The target is a PadR family transcriptional regulator from a Candidatus Bathyarchaeota archaeon, possibly just one domain of it. Its site is a mostly helical surface of hydrophobic side chains interspersed with charged ones.

Target sequence: MGDAVWNSISQSFKDGLLELIILRLVNDGPSQTAKKSELTKQLAKKAGIWLSEFQVLVILKRLEKHGMLKRIPNSQIFGITAHGKEEIYDRVSQMERFIGYVKEGSP

The starting design is a 67-residue minibinder with four helices: SREELVEVMARAGRALAELFREGSKEALEEFFRLARRVKRDPSLRAAAEELKKEPEAGFVAGVILRP

Structure prediction before any mutation:
Amino acid sequence: MGDAVWNSISQSFKDGLLELIILRLVNDGPSQTAKKSELTKQLAKKAGIWLSEFQVLVILKRLEKHGMLKRIPNSQIFGITAHGKEEIYDRVSQMERFIGYVKEGSP
Amino acid sequence: SREELVEVMARAGRALAELFREGSKEALEEFFRLARRVKRDPSLRAAAEELKKEPEAGFVAGVILRP
């Protein structure tokens, strides 16, 4: 069932990376929201990451606990918060600065 | 070599950014291949550990170094 590469990767590594990917997918969704079942499908289709809807829900709730997402009451739909948008921006900026920093070395 | 260190780290960072932006299987595989290479090579690992200490590089270096 899952991709062989994905299955060989540690759970702690998966959890950290999955949080960022899911956060971006929610931000890219309609009205900056995403439904749990749709995120599950997008992970499989785009990245070859096969998770149950329960595994996706655990990640969504962790992001909500940290203030990056907010669940719409009585639904499985999550919307991104201002904090979540700042997190996406900060992480993209860090990736770009990392590449520059590596090429130029430490001051 | 220093050139190899820079190239591997830059490629790992670029693959992570692409994975985050596009979510593609190709970017996922490239990133994990490079991250594994960094973790297995003592010189590359030591360089990543030093980068982990820097505010500007620490996030990505930390992701590369996760077990």

Binder helices 1 and 4 supply most contacts, covering target residues such as Leu20, Met95 and Phe98. All structures and binding effects here are computed, and only experiments could confirm them. Every substitution is in the binder.

Is the arginine 66 to glutamine mutant predicted to bind more or less avidly than the starting design? About equally avidly. Both side chains rest against target Phe13 from helix 4, suggesting that the positive charge adds little here. The starting design stays.

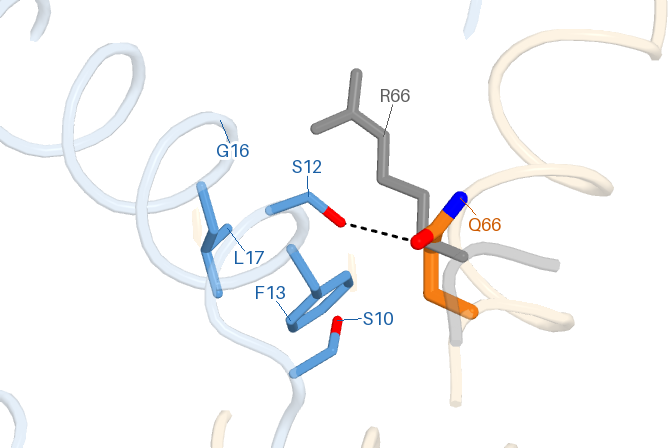
Arginine 66 to glutamine, with the old side chain gray, the new one orange, and target residues, including Phe13 and Leu17, blue. Each close-up shows one of several predicted models, with close polar atoms joined by dashes; a bond that most other predictions lack is treated as absent in the text.

Do glutamate 29 to arginine and proline 67 to valine reduce predicted affinity? Yes, they reduce it. Binder position 29 only grazes the target either way, while the terminal residue trades a backbone hydrogen bond to target Ser10 for packing against Phe13. That may be a poor exchange, though neither substitution is tested alone. Both are dropped.

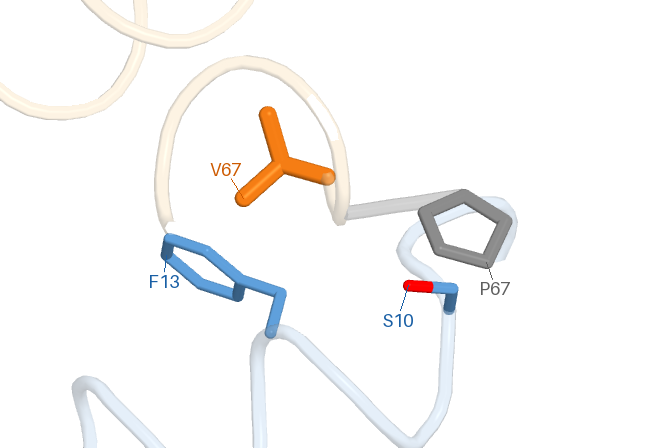
Proline 67 to valine, near target Ser10 and Phe13.

Do leucine 19 to phenylalanine and valine 63 to leucine compromise modelled recognition of the target? No, recognition improves. Binder position 19 moves from target Leu17 and Ile21 to Ile21 and Arg24, while position 63 leaves target Phe13 for Leu17. The binder shifts, bringing its Phe20 and Leu28 onto target Ile21 but losing a backbone hydrogen bond to target Ala47. The larger hydrophobic side chains may fill this patch better, and both are kept.

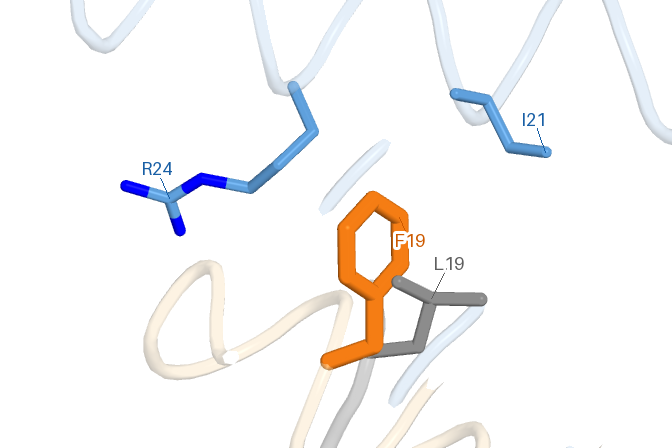
Leucine 19 to phenylalanine, near target Ile21 and Arg24.

Would phenylalanine 20 to valine with valine 60 to isoleucine make predicted binding worse or better? Far worse, and no reliable complex emerges. Beforehand, binder Phe20 touches target Leu20, Ile21, Arg24 and Met95, and binder Val60 touches Met95 and Phe98. Reshaping two central contacts at once may spoil the fit. Neither substitution is kept.

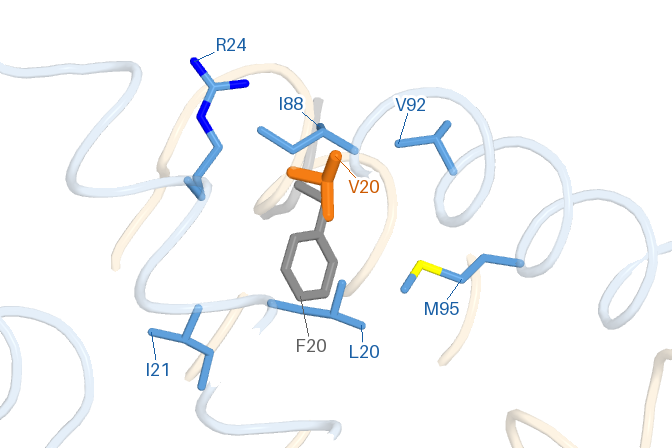
Phenylalanine 20 to valine, overlaid on the earlier pose near target Leu20, Arg24 and Met95.

Is computed binding increased, decreased or unchanged by lysine 25 to aspartate? Increased. The lysine, in helix 2, hydrogen-bonds to the backbone of target Lys45 but lies against the similarly charged Lys46. Aspartate forms a salt bridge with that same Lys46, which probably explains the gain. This becomes the best design so far.

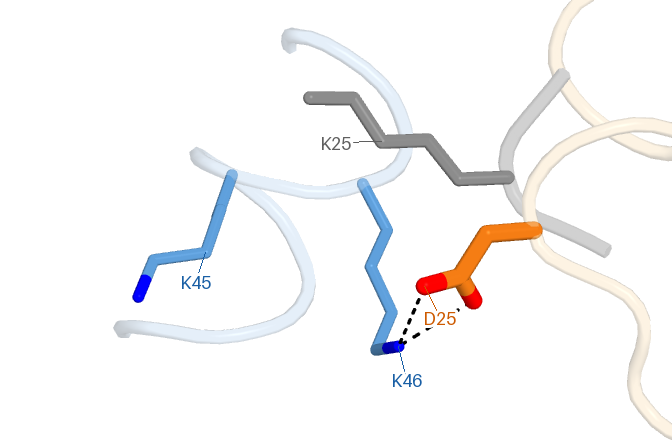
Lysine 25 to aspartate, near target Lys45 and Lys46.

With glutamate 29 to lysine and proline 67 to glycine, is the mutant expected to bind less or more avidly than the best design so far? More avidly. Binder Lys29 rests on target Lys46, which glutamate only brushed, and Gly67 grazes target Leu17, where proline had no lasting contact. Binder Phe31, Phe32 and Leu51 gain contacts with target Leu17, Ile49 and Val102, respectively. Charge does not explain the gain, but broader packing might. Both substitutions carry forward.

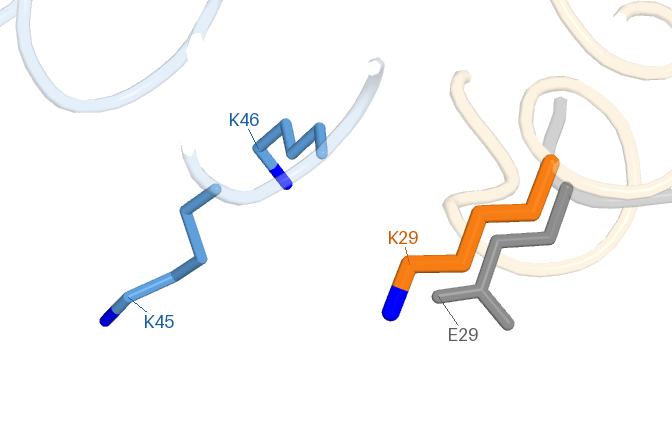
Glutamate 29 to lysine, near target Lys45 and Lys46.

Do glutamate 56 to glycine and arginine 66 to leucine lower the modelled affinity? Yes, sharply, leaving no dependable pose. Binder Glu56, in a loop, had leaned on target Tyr101, and Arg66 on target Lys14. Leucine removes a like-charge pairing, but glycine removes a contacting side chain and may loosen the loop. The pair is discarded.

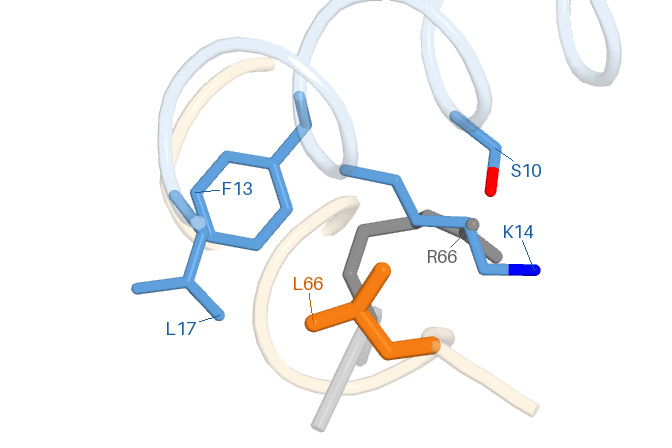
Arginine 66 to leucine, near target Phe13, Lys14 and Leu17.

Does methionine 9 to phenylalanine compromise predicted recognition? No, recognition is essentially unaffected. Either side chain reaches from helix 1 to target Phe98 and Val102, although binder Leu51 loses touch with Val102 in the mutant. The ring seems to fit without adding much, so methionine stays.

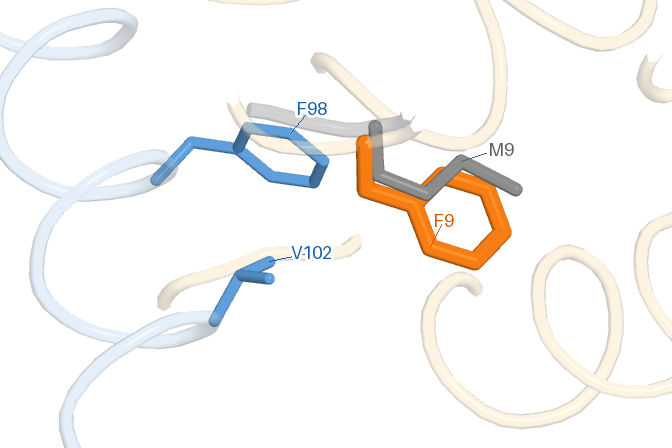
Methionine 9 to phenylalanine, near target Phe98 and Val102.

Would phenylalanine 19 to aspartate and phenylalanine 20 to methionine make modelled binding worse or better? Much worse, with no trustworthy placement of the binder. The two rings had covered target Leu20, Ile21, Arg24 and Met95. Aspartate could in principle pair with that arginine, but losing both rings and placing a charge beside hydrophobic residues probably costs more. Neither is retained.

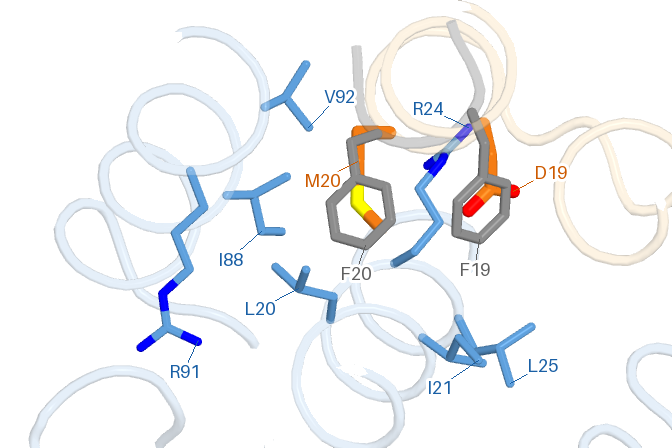
Phenylalanine 19 to aspartate and phenylalanine 20 to methionine, near target Leu20, Ile21 and Arg24.

Does glycine 13 to histidine leave predicted binding increased, decreased or unchanged? Greatly decreased, and no convincing complex forms. This helix 1 glycine just skims target Met95, Phe98 and Ile99. Its light contact probably reflects a tight space between helices, too small for a histidine ring. Glycine stays.

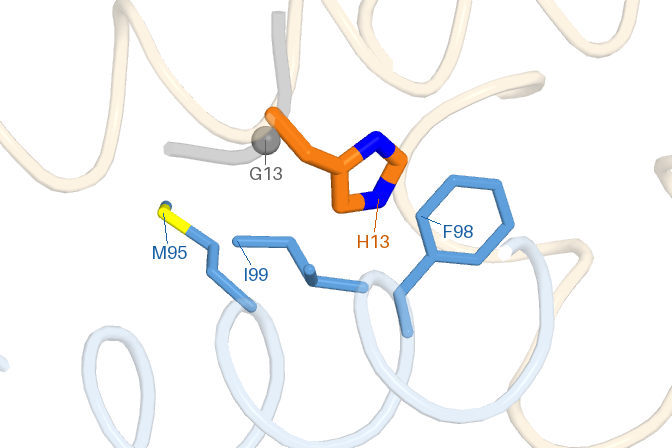
Glycine 13 to histidine, near target Met95, Phe98 and Ile99.

Is a mutant with alanine 17 to glycine and arginine 66 to glutamine predicted to bind less or more avidly? Less avidly. Binder Gln66 removes the like-charge pairing with target Lys14 and hydrogen-bonds to the target backbone at Phe13 and Leu17. However, binder Ala17 sat against target Met95, which glycine hardly reaches. Losing that methyl group, and perhaps some helix stability, may outweigh the new bonds. Both substitutions are set aside.

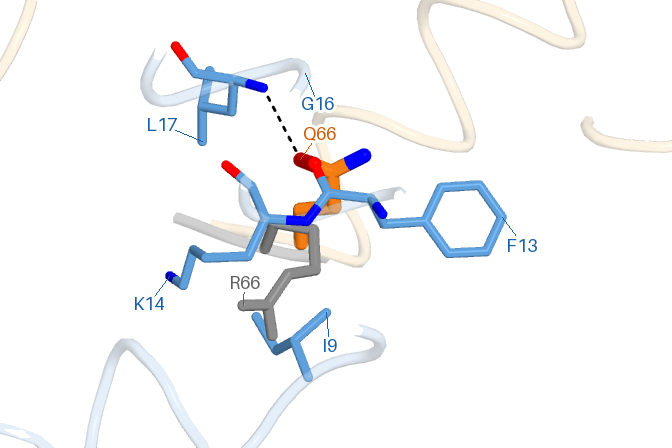
Arginine 66 to glutamine, near target Phe13, Lys14 and Leu17.

Do arginine 2 to threonine, leucine 51 to aspartate and arginine 66 to glutamate reduce computed affinity? Yes, severely, and the pose becomes uncertain. Previously, binder Arg2 met target Pro107, Arg66 met target Lys14, and Leu51, in helix 3, met target Phe98, Tyr101 and Val102. A charge against that hydrophobic cluster is a plausible cause, though it is not isolated. All three are dropped.

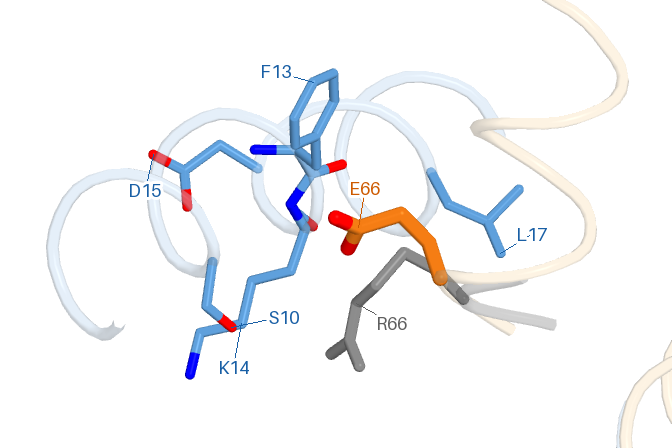
Arginine 66 to glutamate, overlaid on the earlier pose near target Phe13, Lys14 and Asp15.

Do methionine 9 to phenylalanine, phenylalanine 20 to valine and arginine 66 to glutamine compromise predicted recognition? No, recognition improves, and all three are kept. Binder Phe9 retains target Phe98 and Val102. Binder Val20 keeps target Met95 and the backbone hydrogen bond to Arg24, while exchanging Leu20 for Ile88 and Val92. Binder Gln66 leaves target Lys14 and hydrogen-bonds to the backbone of Ser12 and Leu17. Each substitution appeared earlier in a neutral or losing mutant, so their value seems to depend on context.

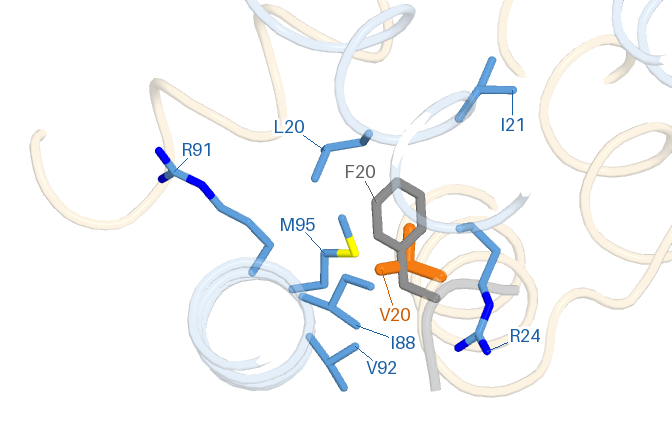
Phenylalanine 20 to valine, near target Arg24, Ile88, Val92 and Met95.

Would leucine 51 to valine and glutamate 56 to leucine make expected binding worse or better? Far worse, without a credible bound pose. Both original residues touch target Tyr101, and the leucine also meets target Phe98. Valine may be too short to reach, or the loop may need its polar residue. Neither substitution survives.

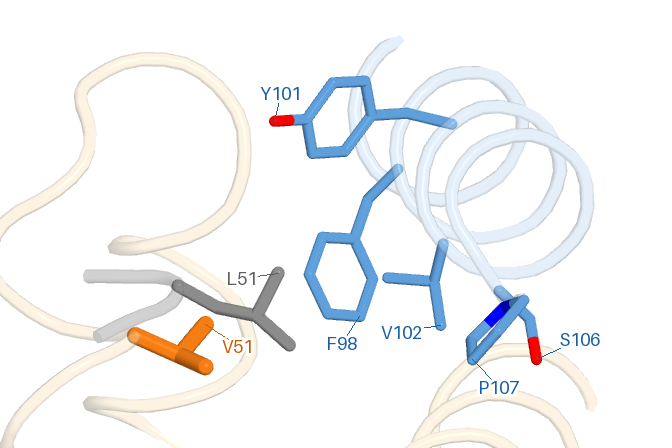
Leucine 51 to valine, near target Phe98, Tyr101 and Val102.

Is modelled binding increased, decreased or unchanged by leucine 28 to methionine, leucine 63 to isoleucine and glutamine 66 to arginine? Greatly decreased. Binder Met28 keeps target Ile21 and Ala47 and adds Lys46, but binder Ile63 loses target Gly16, holding only Leu17. Binder Arg66 merely brushes target Ser12, forfeiting the glutamine's hydrogen bonds. A looser fit along helix 4 may be responsible, and the mutant is discarded.

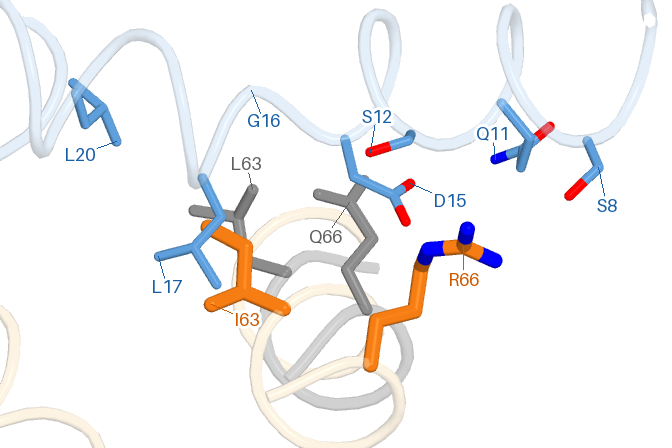
Glutamine 66 to arginine and leucine 63 to isoleucine, near target Ser12, Gly16 and Leu17.

With aspartate 25 to lysine and leucine 51 to alanine, is the mutant predicted to bind less or more avidly than the best design so far? Far less avidly, and it cannot be placed reliably. Lysine removes the salt-bridge partner of target Lys46, while alanine removes most of the side chain that met target Phe98 and Tyr101. Either loss could matter, and neither substitution is kept.

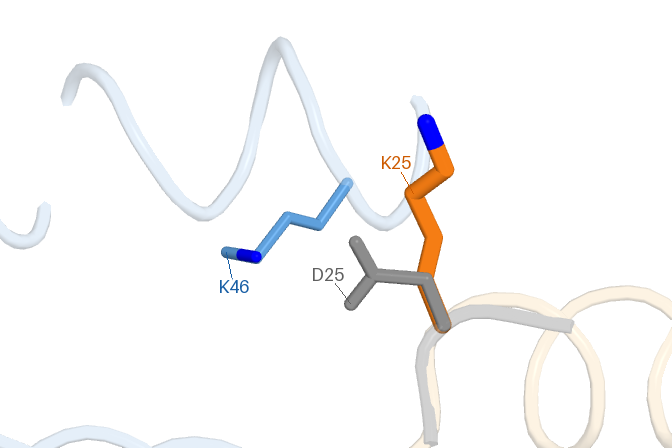
Aspartate 25 to lysine, overlaid on the earlier pose near target Lys46.

The best design overall has this sequence: SREELVEVFARAGRALAEFVREGSDEALKEFFRLARRVKRDPSLRAAAEELKKEPEAGFVAGLILQG

It differs from the start in carrying Phe9, Phe19, Val20, Asp25, Lys29, Leu63, Gln66 and Gly67. It is predicted to bind far better, through a confidently modelled interface.

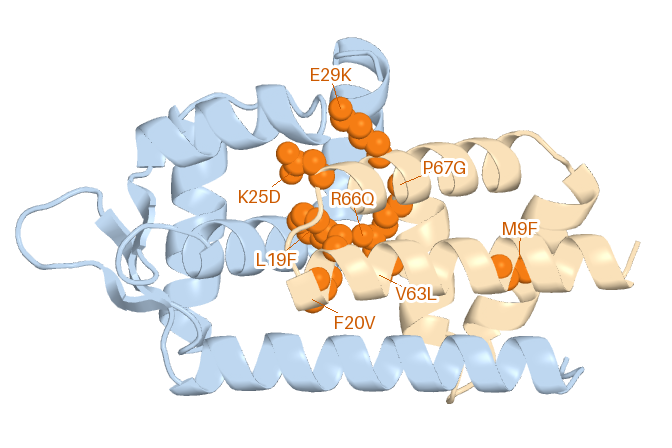
The final complex, with the target pale blue, the binder pale orange and the substituted side chains as orange spheres.

What does this target want from a binder? The predictions favor hydrophobic coverage of two patches. Binder Phe19, Leu28, Phe31, Phe32 and Leu63 cover the area around target Leu17 and Ile21. Binder positions 9, 16, 17, 20, 51, 60 and 64 cover the area around target Met95, Phe98 and Tyr101. Position 9 accepts methionine or phenylalanine, and position 20 takes phenylalanine or, in a suitable context, valine. Around these patches, the models favor an acid at binder position 25 facing target Lys46 and, alongside the other retained substitutions, a glutamine at 66 that reaches the target backbone.

They disfavor bulk at binder Gly13. Mutants that shorten or charge binder Leu51, replace Glu56, trim Ala17 or put an acid at 19 also fare worse, although each of those warnings rests on combined substitutions.